Target, a YlxR domain-containing protein: MHIGPVRTCVGCRLRAVDAELLRVVLVAGVLVPDPGRRRPGRGAWLHPDPECLRVAERRRAFPRALRVPGPLDVAAVREHLEQRLGT

Starting nanobody (VHH): QLQLVESGGGLVQPGGSLRLSCAASGFSISKVPMAWVRQPHGKGLEYIATINSDGDSTYYSDSVKGRFTISRDNAKNTLYLQMNSLKPEDTAMYYCARLKVSYYGFYWYKGQGTQVTVSS

A model of the two together, with the target as the first chain:
């Protein structure tokens, strides 16, 4: 049985197919959304849900997932999620 | 209106120093990630330094780490790049940039740029 890629949300720690998650990457030291999943490099995966973002930030999950020193500023990811909710 | 105006470029000998400035208007530089990017003639853009909205988190590319320092003055709404120990390979157009985020991703809004030329 073939299943698409399964990733773990860095916020809630539940697994989901990658189509259900937002990929987040580090570009020049800035944590940015990658909704098209086309950017190169290591990514972190997050439900596109403000609660998952809040938990991930509180637990410093992004530095750990991206293997960089922290903390990382989540403002760009937060702005992206706000625009999704307004749609 | 959102504007970024770079200045401080020029001709300098190898080993010299320059300080670039970027005057911002239409937004507060303390609220968004800001960056310096450069484009050598005929080449692609290179992201060389960033400062996140918290003011403490910075990034430097390996090509400039230890030689360049990004900083900002929130009261003047101005971003700076201190460039020391300049090398000929630092010759490029230097742009100040702010991050803009959308539903479909993000992009860097850049100013007009200022030319830095390092020649022996």
């Amino acid at each position: 049985m073939h299943i698409g890629p399964v990733r773990t949300c860095v916020g809630c720690r539940l697994r989901a197919v990658d189509a259900e998650l937002l990929r987040v990457v580090l570009v020049a030291g800035v944590l940015v959304p990658d909704p098209g999943r086309r950017r190169p490099g290591r990514g972190a995966w997050l439900h596109p849900d403000p609660e998952c973002l809040r938990v991930a930030e509180r637990r410093r999950a992004f530095p750990r997932a991206l293997r960089v020193p922290g903390p990382l500023d989540v403002a760009a990811v937060r702005e992206h999620l706000e625009q999704r909710l307004g749609t | 209106q959102l504007q970024l105006v770079e200045s401080g470029g020029g001709l300098v000998q190898p080993g010299g120093s320059l300080r670039l400035s970027c005057a911002a208007s239409g937004f507060s530089i303390s609220k968004v990630p800001m960056a310096w990017v450069r484009q050598p003639h005929g080449k692609g853009l290179e992201y060389i330094a960033t400062i996140n909205s918290d003011g403490d988190s910075t990034y430097y590319s390996d090509s400039v780490k230890g030689r360049f320092t990004i900083s900002r003055d929130n009261a003047k709404n101005t971003l700076y790049l201190q460039m020391n120990s300049l090398k000929p390979e630092d010759t490029a157009m230097y742009y100040c940039a702010r991050l803009k985020v959308s539903y479909y991703g993000f992009y860097w809004y850049k100013g007009q740029g200022t030319q830095v030329t390092v020649s022996s």

The site combined a strand-and-loop stretch of the target (V27 to V32) with D73 and the following helix (A75 to R84). Binder P33, Y47, T50, N52, Y59, L99, F106 and W108 met the first stretch, N52 and S53 met target D73, and binder V101, S102 and Y103 ran along the helix. Numbering is sequential along each chain, with no antibody scheme.

All structures and binding effects here were computed, and none was measured at the bench. Each variant was compared with its parent sequence, the best design up to that point.

## Variant 1: P33->T and S102->T

For binding, this pair was predicted to be beneficial, and it became the parent sequence. T33 still rested on target V30, and T102 kept the backbone hydrogen bond to target H80. Binder Y103 gained contact with target T87, while binder N52 lost its bond to target G29 and binder D54 approached the like-charged target D73. These mixed changes did not clearly explain the gain.

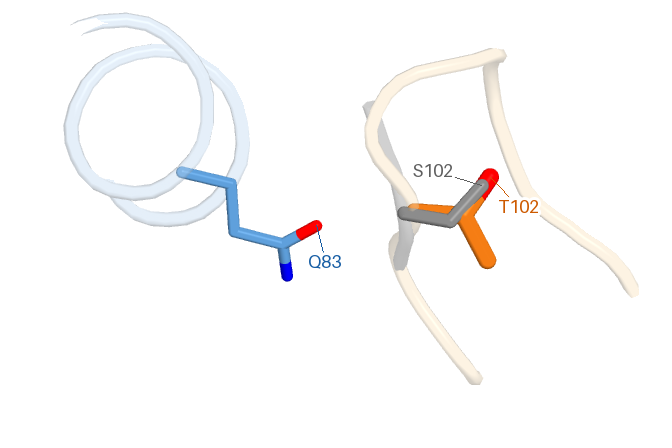
S102->T beside target Q83, with the old side chain gray, the new one orange and the target blue. The close-ups each come from a single predicted structure, whose polar contacts are dashed; the text follows the consensus of the predictions, so the two can differ.

## Variant 2: T50->M

The modelled interface with T50->M was far worse than the parent's. T50 had hydrogen-bonded to the backbone of target A28 and nestled against A28 and V30, whereas the variant could not be placed reliably. Methionine lacks the hydroxyl and was probably too long for this spot.

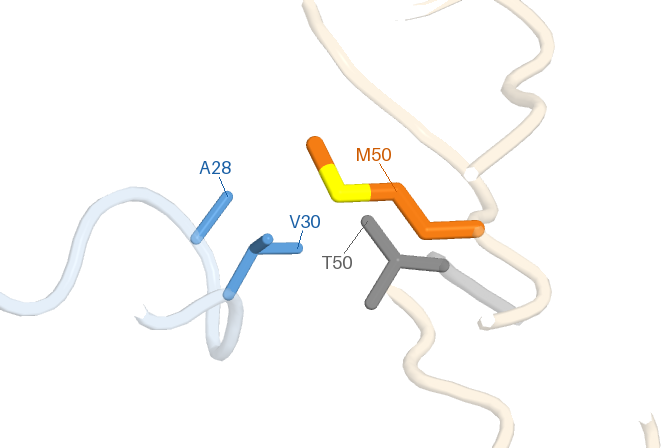
T50->M with target A28 and V30.

## Variant 3: Y103->R and F106->L

Against the parent, this variant was expected to bind far more weakly. Y103 had lain against target R84 and T87, and F106 had covered target V27, V32 and R39. No dependable complex emerged. Arginine may have been repelled by target R84, or leucine may have underfilled the patch.

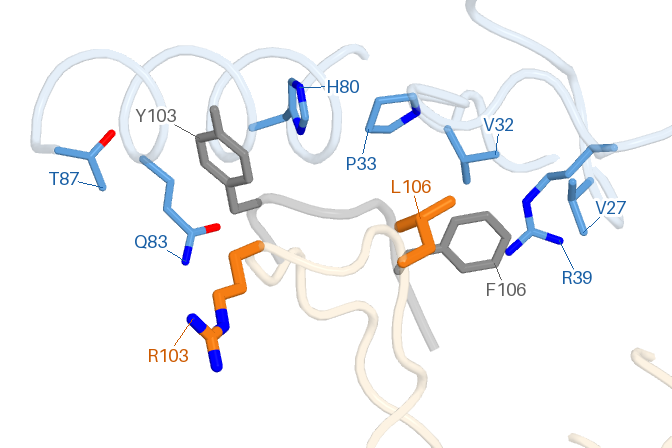
F106->L and Y103->R among target V27, V32, R39, H80, Q83 and T87.

## Variant 4: T102->Y

T102->Y was strongly detrimental to predicted binding. The backbone bond to target H80 disappeared, tyrosine only grazed target H80 and Q83, and binder Y103 left target T87. The ring may have displaced the loop from the helix in this background.

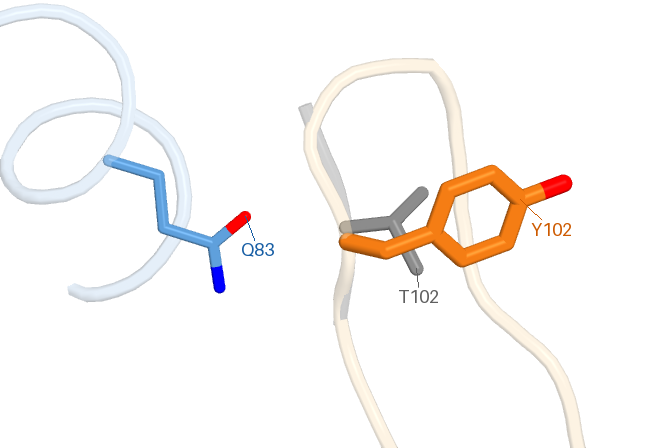
T102->Y next to target Q83.

## Variant 5: N52->M and Y59->T

The computed interface for this pair was worse than the parent's. M52 stayed on target D73 and added V30, but T59 reached only target G29, where tyrosine had also covered A28. Binder T50 lost its hold on target A28 too, suggesting a looser grip on that loop.

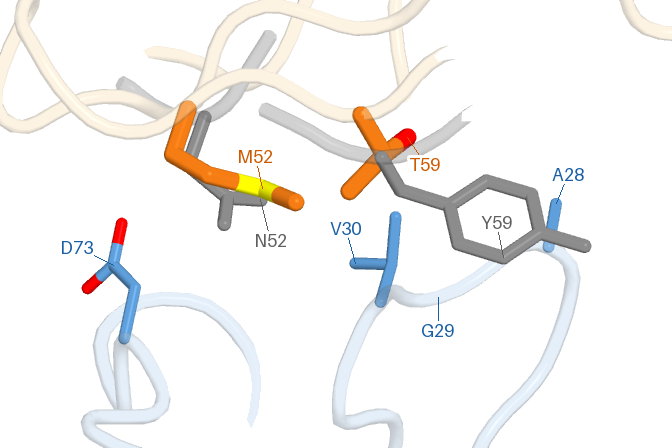
N52->M and Y59->T with target A28, G29, V30 and D73.

## Variant 6: Y103->V and W108->S

This variant was predicted to bind far more weakly than the parent, and its placement was uncertain. It removed the ring of Y103 from target R84 and T87, and that of W108 from target V30. Lost aromatic surface was a plausible cause, though neither mutation was tested alone.

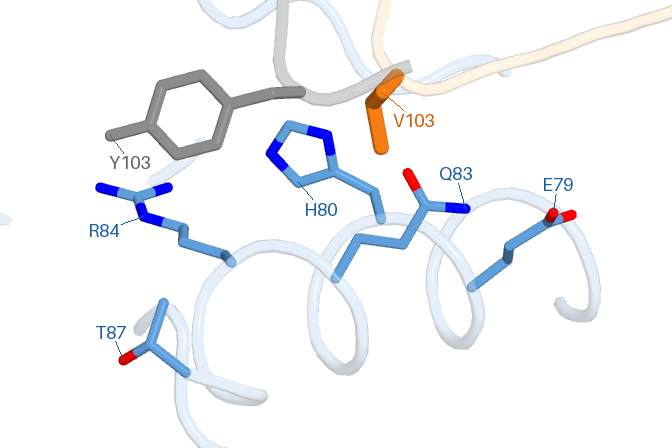
Y103->V near target E79, H80, Q83, R84 and T87.

## Variant 7: N52->K and Y103->H

For modelled binding, these mutations were detrimental. K52 traded target D73 for V30 and a hydrogen bond to the G29 backbone. H103 kept target R84 but lost T87 and the backbone bond to Q83. With binder T50 and W108 also shedding packing, the new contacts apparently fell short of compensating.

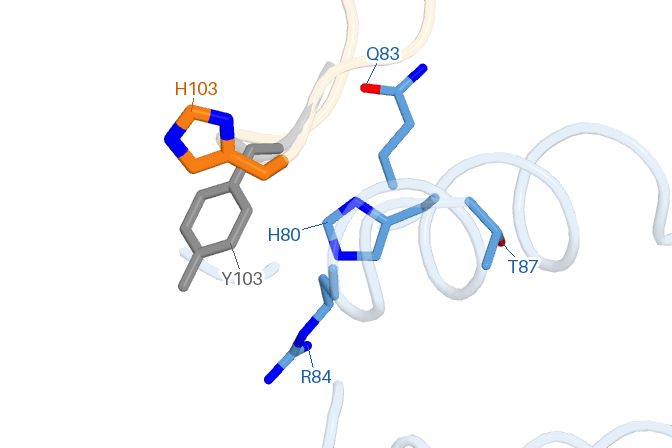
Y103->H with target H80, Q83, R84 and T87.

## Variant 8: N52->D and L99->R

The predicted interface here was far worse than the parent's, with no trustworthy binding arrangement. N52 had touched target D73, and L99 had sat on target V32. Either charge could have been responsible, since aspartate would face another acid and arginine would enter a nonpolar contact.

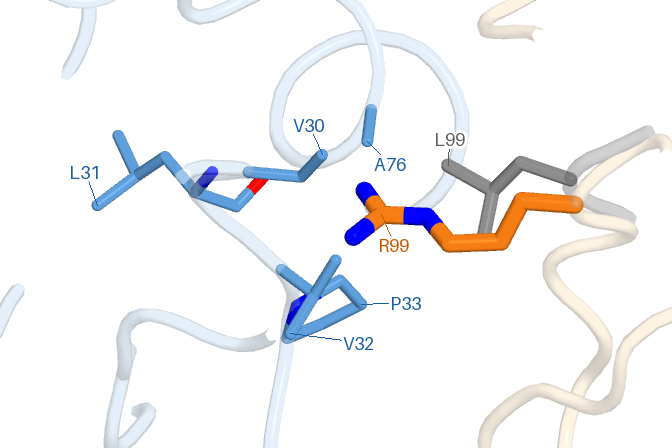
L99->R, with the variant overlaid on the parent's pose, near target V30, V32, P33 and A76.

## Variant 9: S53->R and T102->Y

Compared with the parent, this variant was expected to bind more weakly. R53 gave up serine's hydrogen bond to target D73 and lay on target A75, close to the positive target R78, where repulsion was plausible. Y102 retained the backbone bond to target H80 this time, so tyrosine did not inevitably break it.

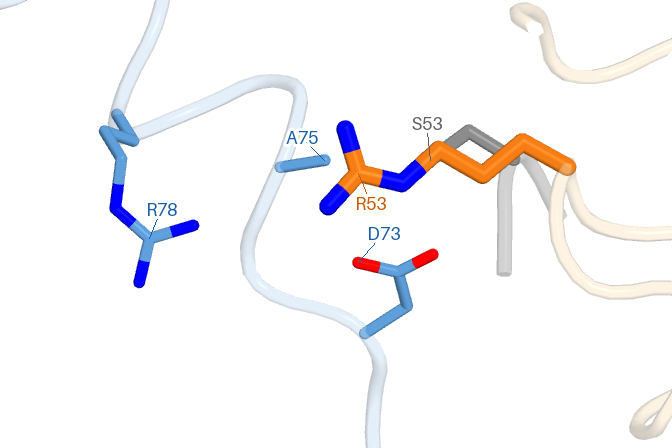
S53->R with target D73, A75 and R78.

## Variant 10: N52->H and S57->K

This pair was detrimental to computed binding. H52 moved from target D73 to V30 and bonded to the G29 backbone. K57 bonded to the backbone of target P71, where serine had made no lasting contact. However, binder T50, Y103 and W108 all lost packing, which may have outweighed the added bonds.

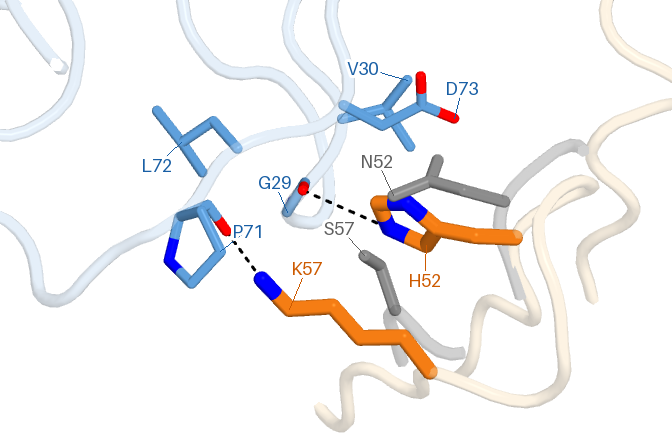
N52->H and S57->K with target G29, V30, P71 and D73.

## Variant 11: T102->N and F106->E

The modelled interface was worse than that of the parent sequence. N102 preserved the backbone bond to target H80. E106 formed a salt bridge with target R39 and kept V32 but lost V27, while binder N52, Y103 and W108 lost packing. The charge pair seemed a poor substitute for a ring over the valines, although E106 was not tested alone.

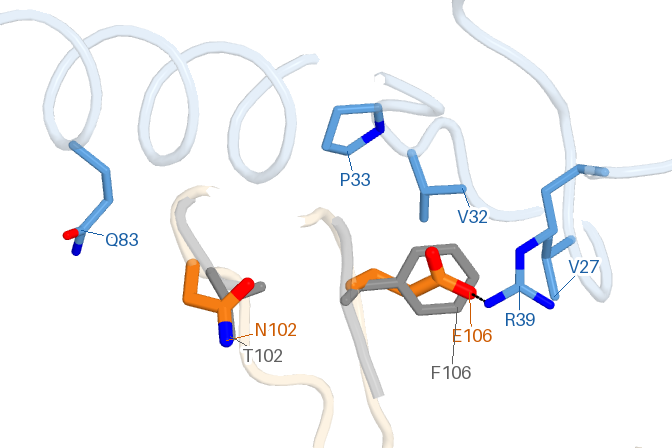
F106->E and T102->N with target V27, V32, R39 and Q83.

## Variant 12: Y104->R

The Y104->R variant and the parent were predicted to bind about equally, and the parent was kept. Both side chains only brushed target P35, which probably explained the tolerance. Binder Y103 lost target T87 and binder W108 lost target V30, so those contacts looked dispensable.

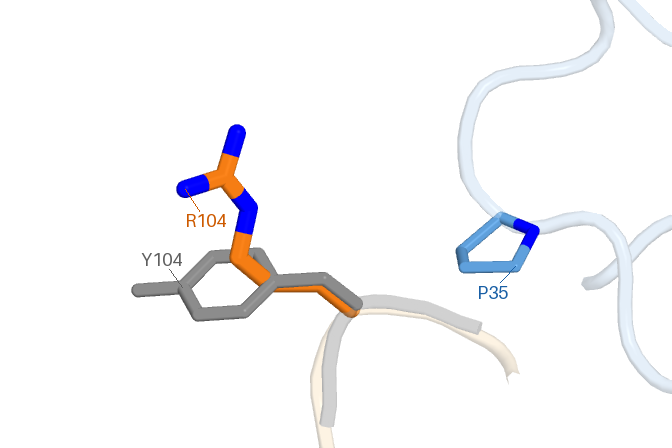
Y104->R beside target P35.

## Variant 13: V101->F

For predicted binding, V101->F was severely detrimental. Valine had fitted against target A76, E79 and H80, with its backbone bonded to target Q83. The variant had no reliable placement, suggesting that this niche on the helix was too tight for a phenyl ring.

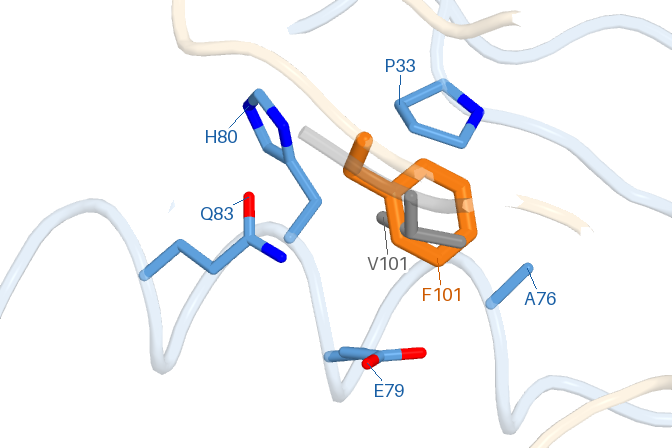
V101->F among target P33, A76, E79, H80 and Q83.

## Variant 14: V101->S and F106->W

The computed interface for this pair was far worse than the parent's. S101 hydrogen-bonded to target A76 and E79, but lost valine's packing on A76 and its bond to target Q83. W106 covered the same residues as phenylalanine, while binder T50 came away from target A28. Either the polar serine or the bulkier ring could have upset the fit.

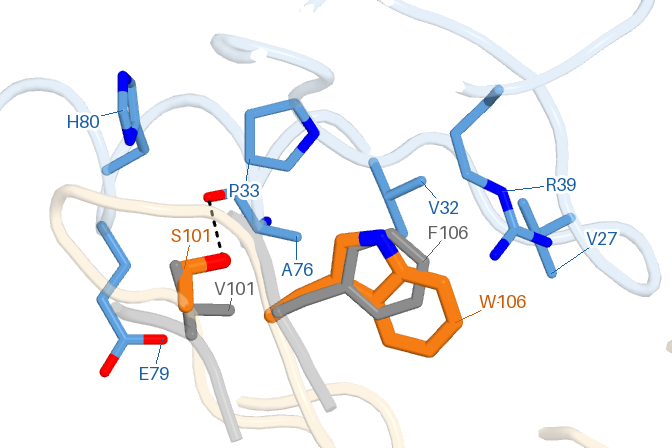
V101->S and F106->W with target V27, V32, R39, A76, E79 and H80.

## Variant 15: Y59->A

Y59->A was expected to bind more weakly than the parent. Alanine scarcely reached target A28 and G29, which tyrosine had covered, and binder T50 lost packing on A28. Small loop residues leave their backbone exposed, and a broad ring probably suited that surface.

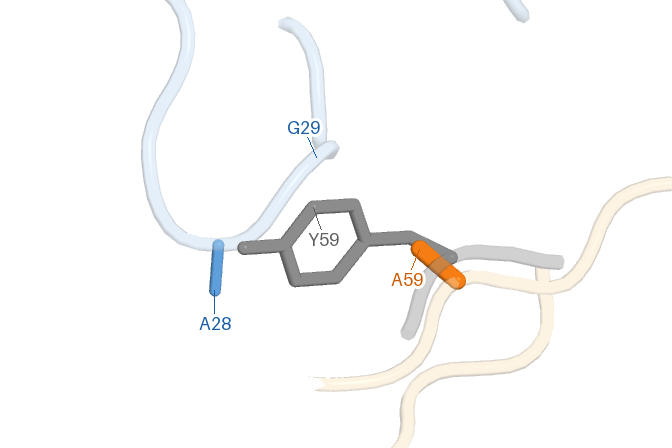
Y59->A with target A28 and G29.

## Variant 16: T33->P and N52->H

Restoring proline alongside N52->H was detrimental to modelled binding. The positions kept their respective partners, target V30 and D73, while binder T50 and Y103 lost some packing. These small changes explained little, and the pairing left the value of T33 unresolved.

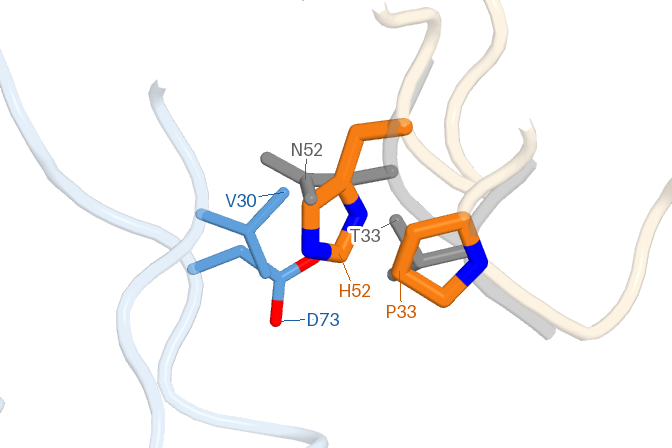
N52->H and T33->P with target V30 and D73.

## Variant 17: D54->K and Y59->L

The predicted interface was far worse than the parent's. K54 removed the like-charge pairing with target D73 but found no steady partner, and L59 left target A28 and G29 for P69. Binder T33 now bonded to target D73, while binder T50 lost target A28 and V30. The binder appeared to have shifted at the expense of its hold on the loop.

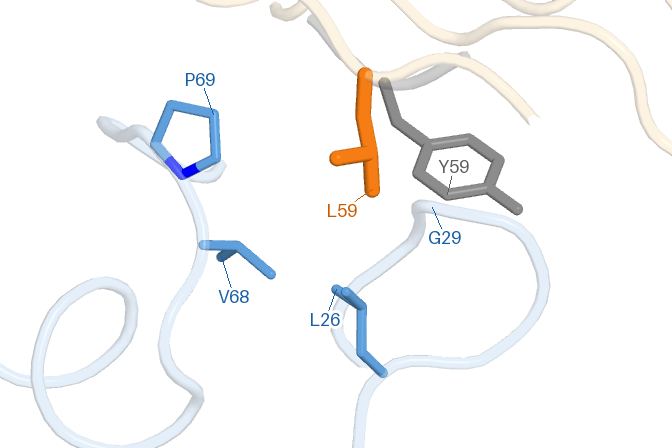
Y59->L, with the old binder overlaid on the new pose, near target L26, G29, V68 and P69.

## Variant 18: L99->M and Y104->I

Relative to the parent, this variant was computed to bind more weakly. M99 kept target V32 and added V30, which binder W108 lost. I104, like tyrosine, stayed at the fringe near target P35. The contacts offered no clear reason for the decline.

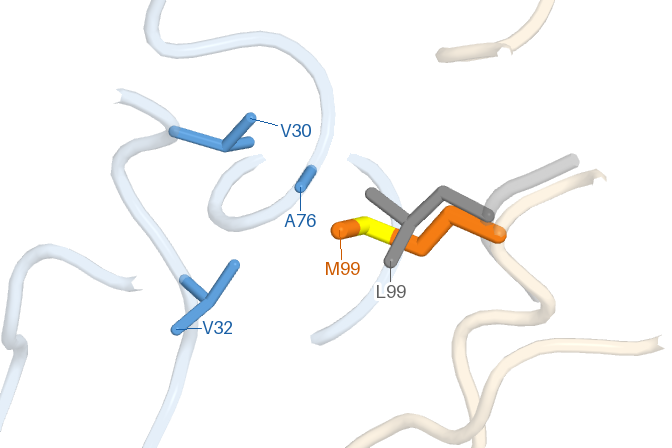
L99->M with target V30, V32 and A76.

## Variant 19: S53->Q

For predicted binding, S53->Q was beneficial, and it was carried forward. Glutamine gave up serine's hydrogen bond and only skimmed target D73 and A75, but binder N52 now hydrogen-bonded to D73, and binder D54 was no longer close to that acid. The benefit was probably indirect, and came despite lost packing of binder T50 on target A28 and binder W108 on target V30.

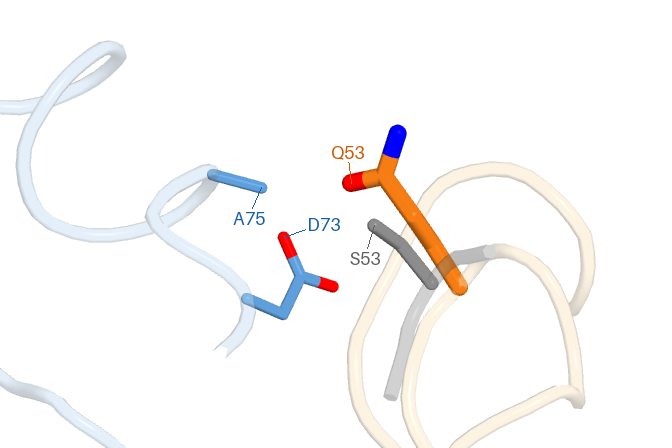
S53->Q with target D73 and A75.

## The final design and what the predictions favor

The best design carried P33->T, S53->Q and S102->T, and was predicted to bind far better than the start: QLQLVESGGGLVQPGGSLRLSCAASGFSISKVTMAWVRQPHGKGLEYIATINQDGDSTYYSDSVKGRFTISRDNAKNTLYLQMNSLKPEDTAMYYCARLKVTYYGFYWYKGQGTQVTVSS

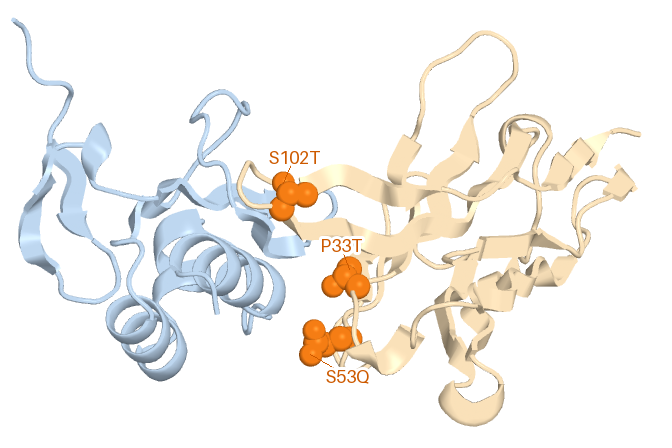
The whole final complex, with the target pale blue, the binder pale orange and side chains that differ from the start as orange spheres.

The predictions favor a binder that holds both the strand-and-loop stretch and the helix. On the former, that means a small hydroxyl side chain at binder position 50 to bond to the backbone of target A28, with Y47 alongside and an aromatic ring at 59 over target A28 and G29. Binder T33 covers target V30, while nonpolar L99 and F106 cover the patch around target V32.

Along the helix, the favored arrangement is a compact hydrophobic residue at binder 101, threonine at 102 and tyrosine at 103, with their backbones bonded to target H80 and Q83. Near target D73, it is the neutral polar binder pair N52 and Q53. Binder position 104 looked tolerant.

The clearest things to avoid, from single mutations, are extra bulk at binder 50, 101 or 102 and loss of the ring at 59. Every replacement of binder N52, L99, Y103 or F106 also fared worse, but always alongside another mutation, so those preferences are less certain. A new hydrogen bond or salt bridge was often not enough to improve predicted binding when established packing was lost with it.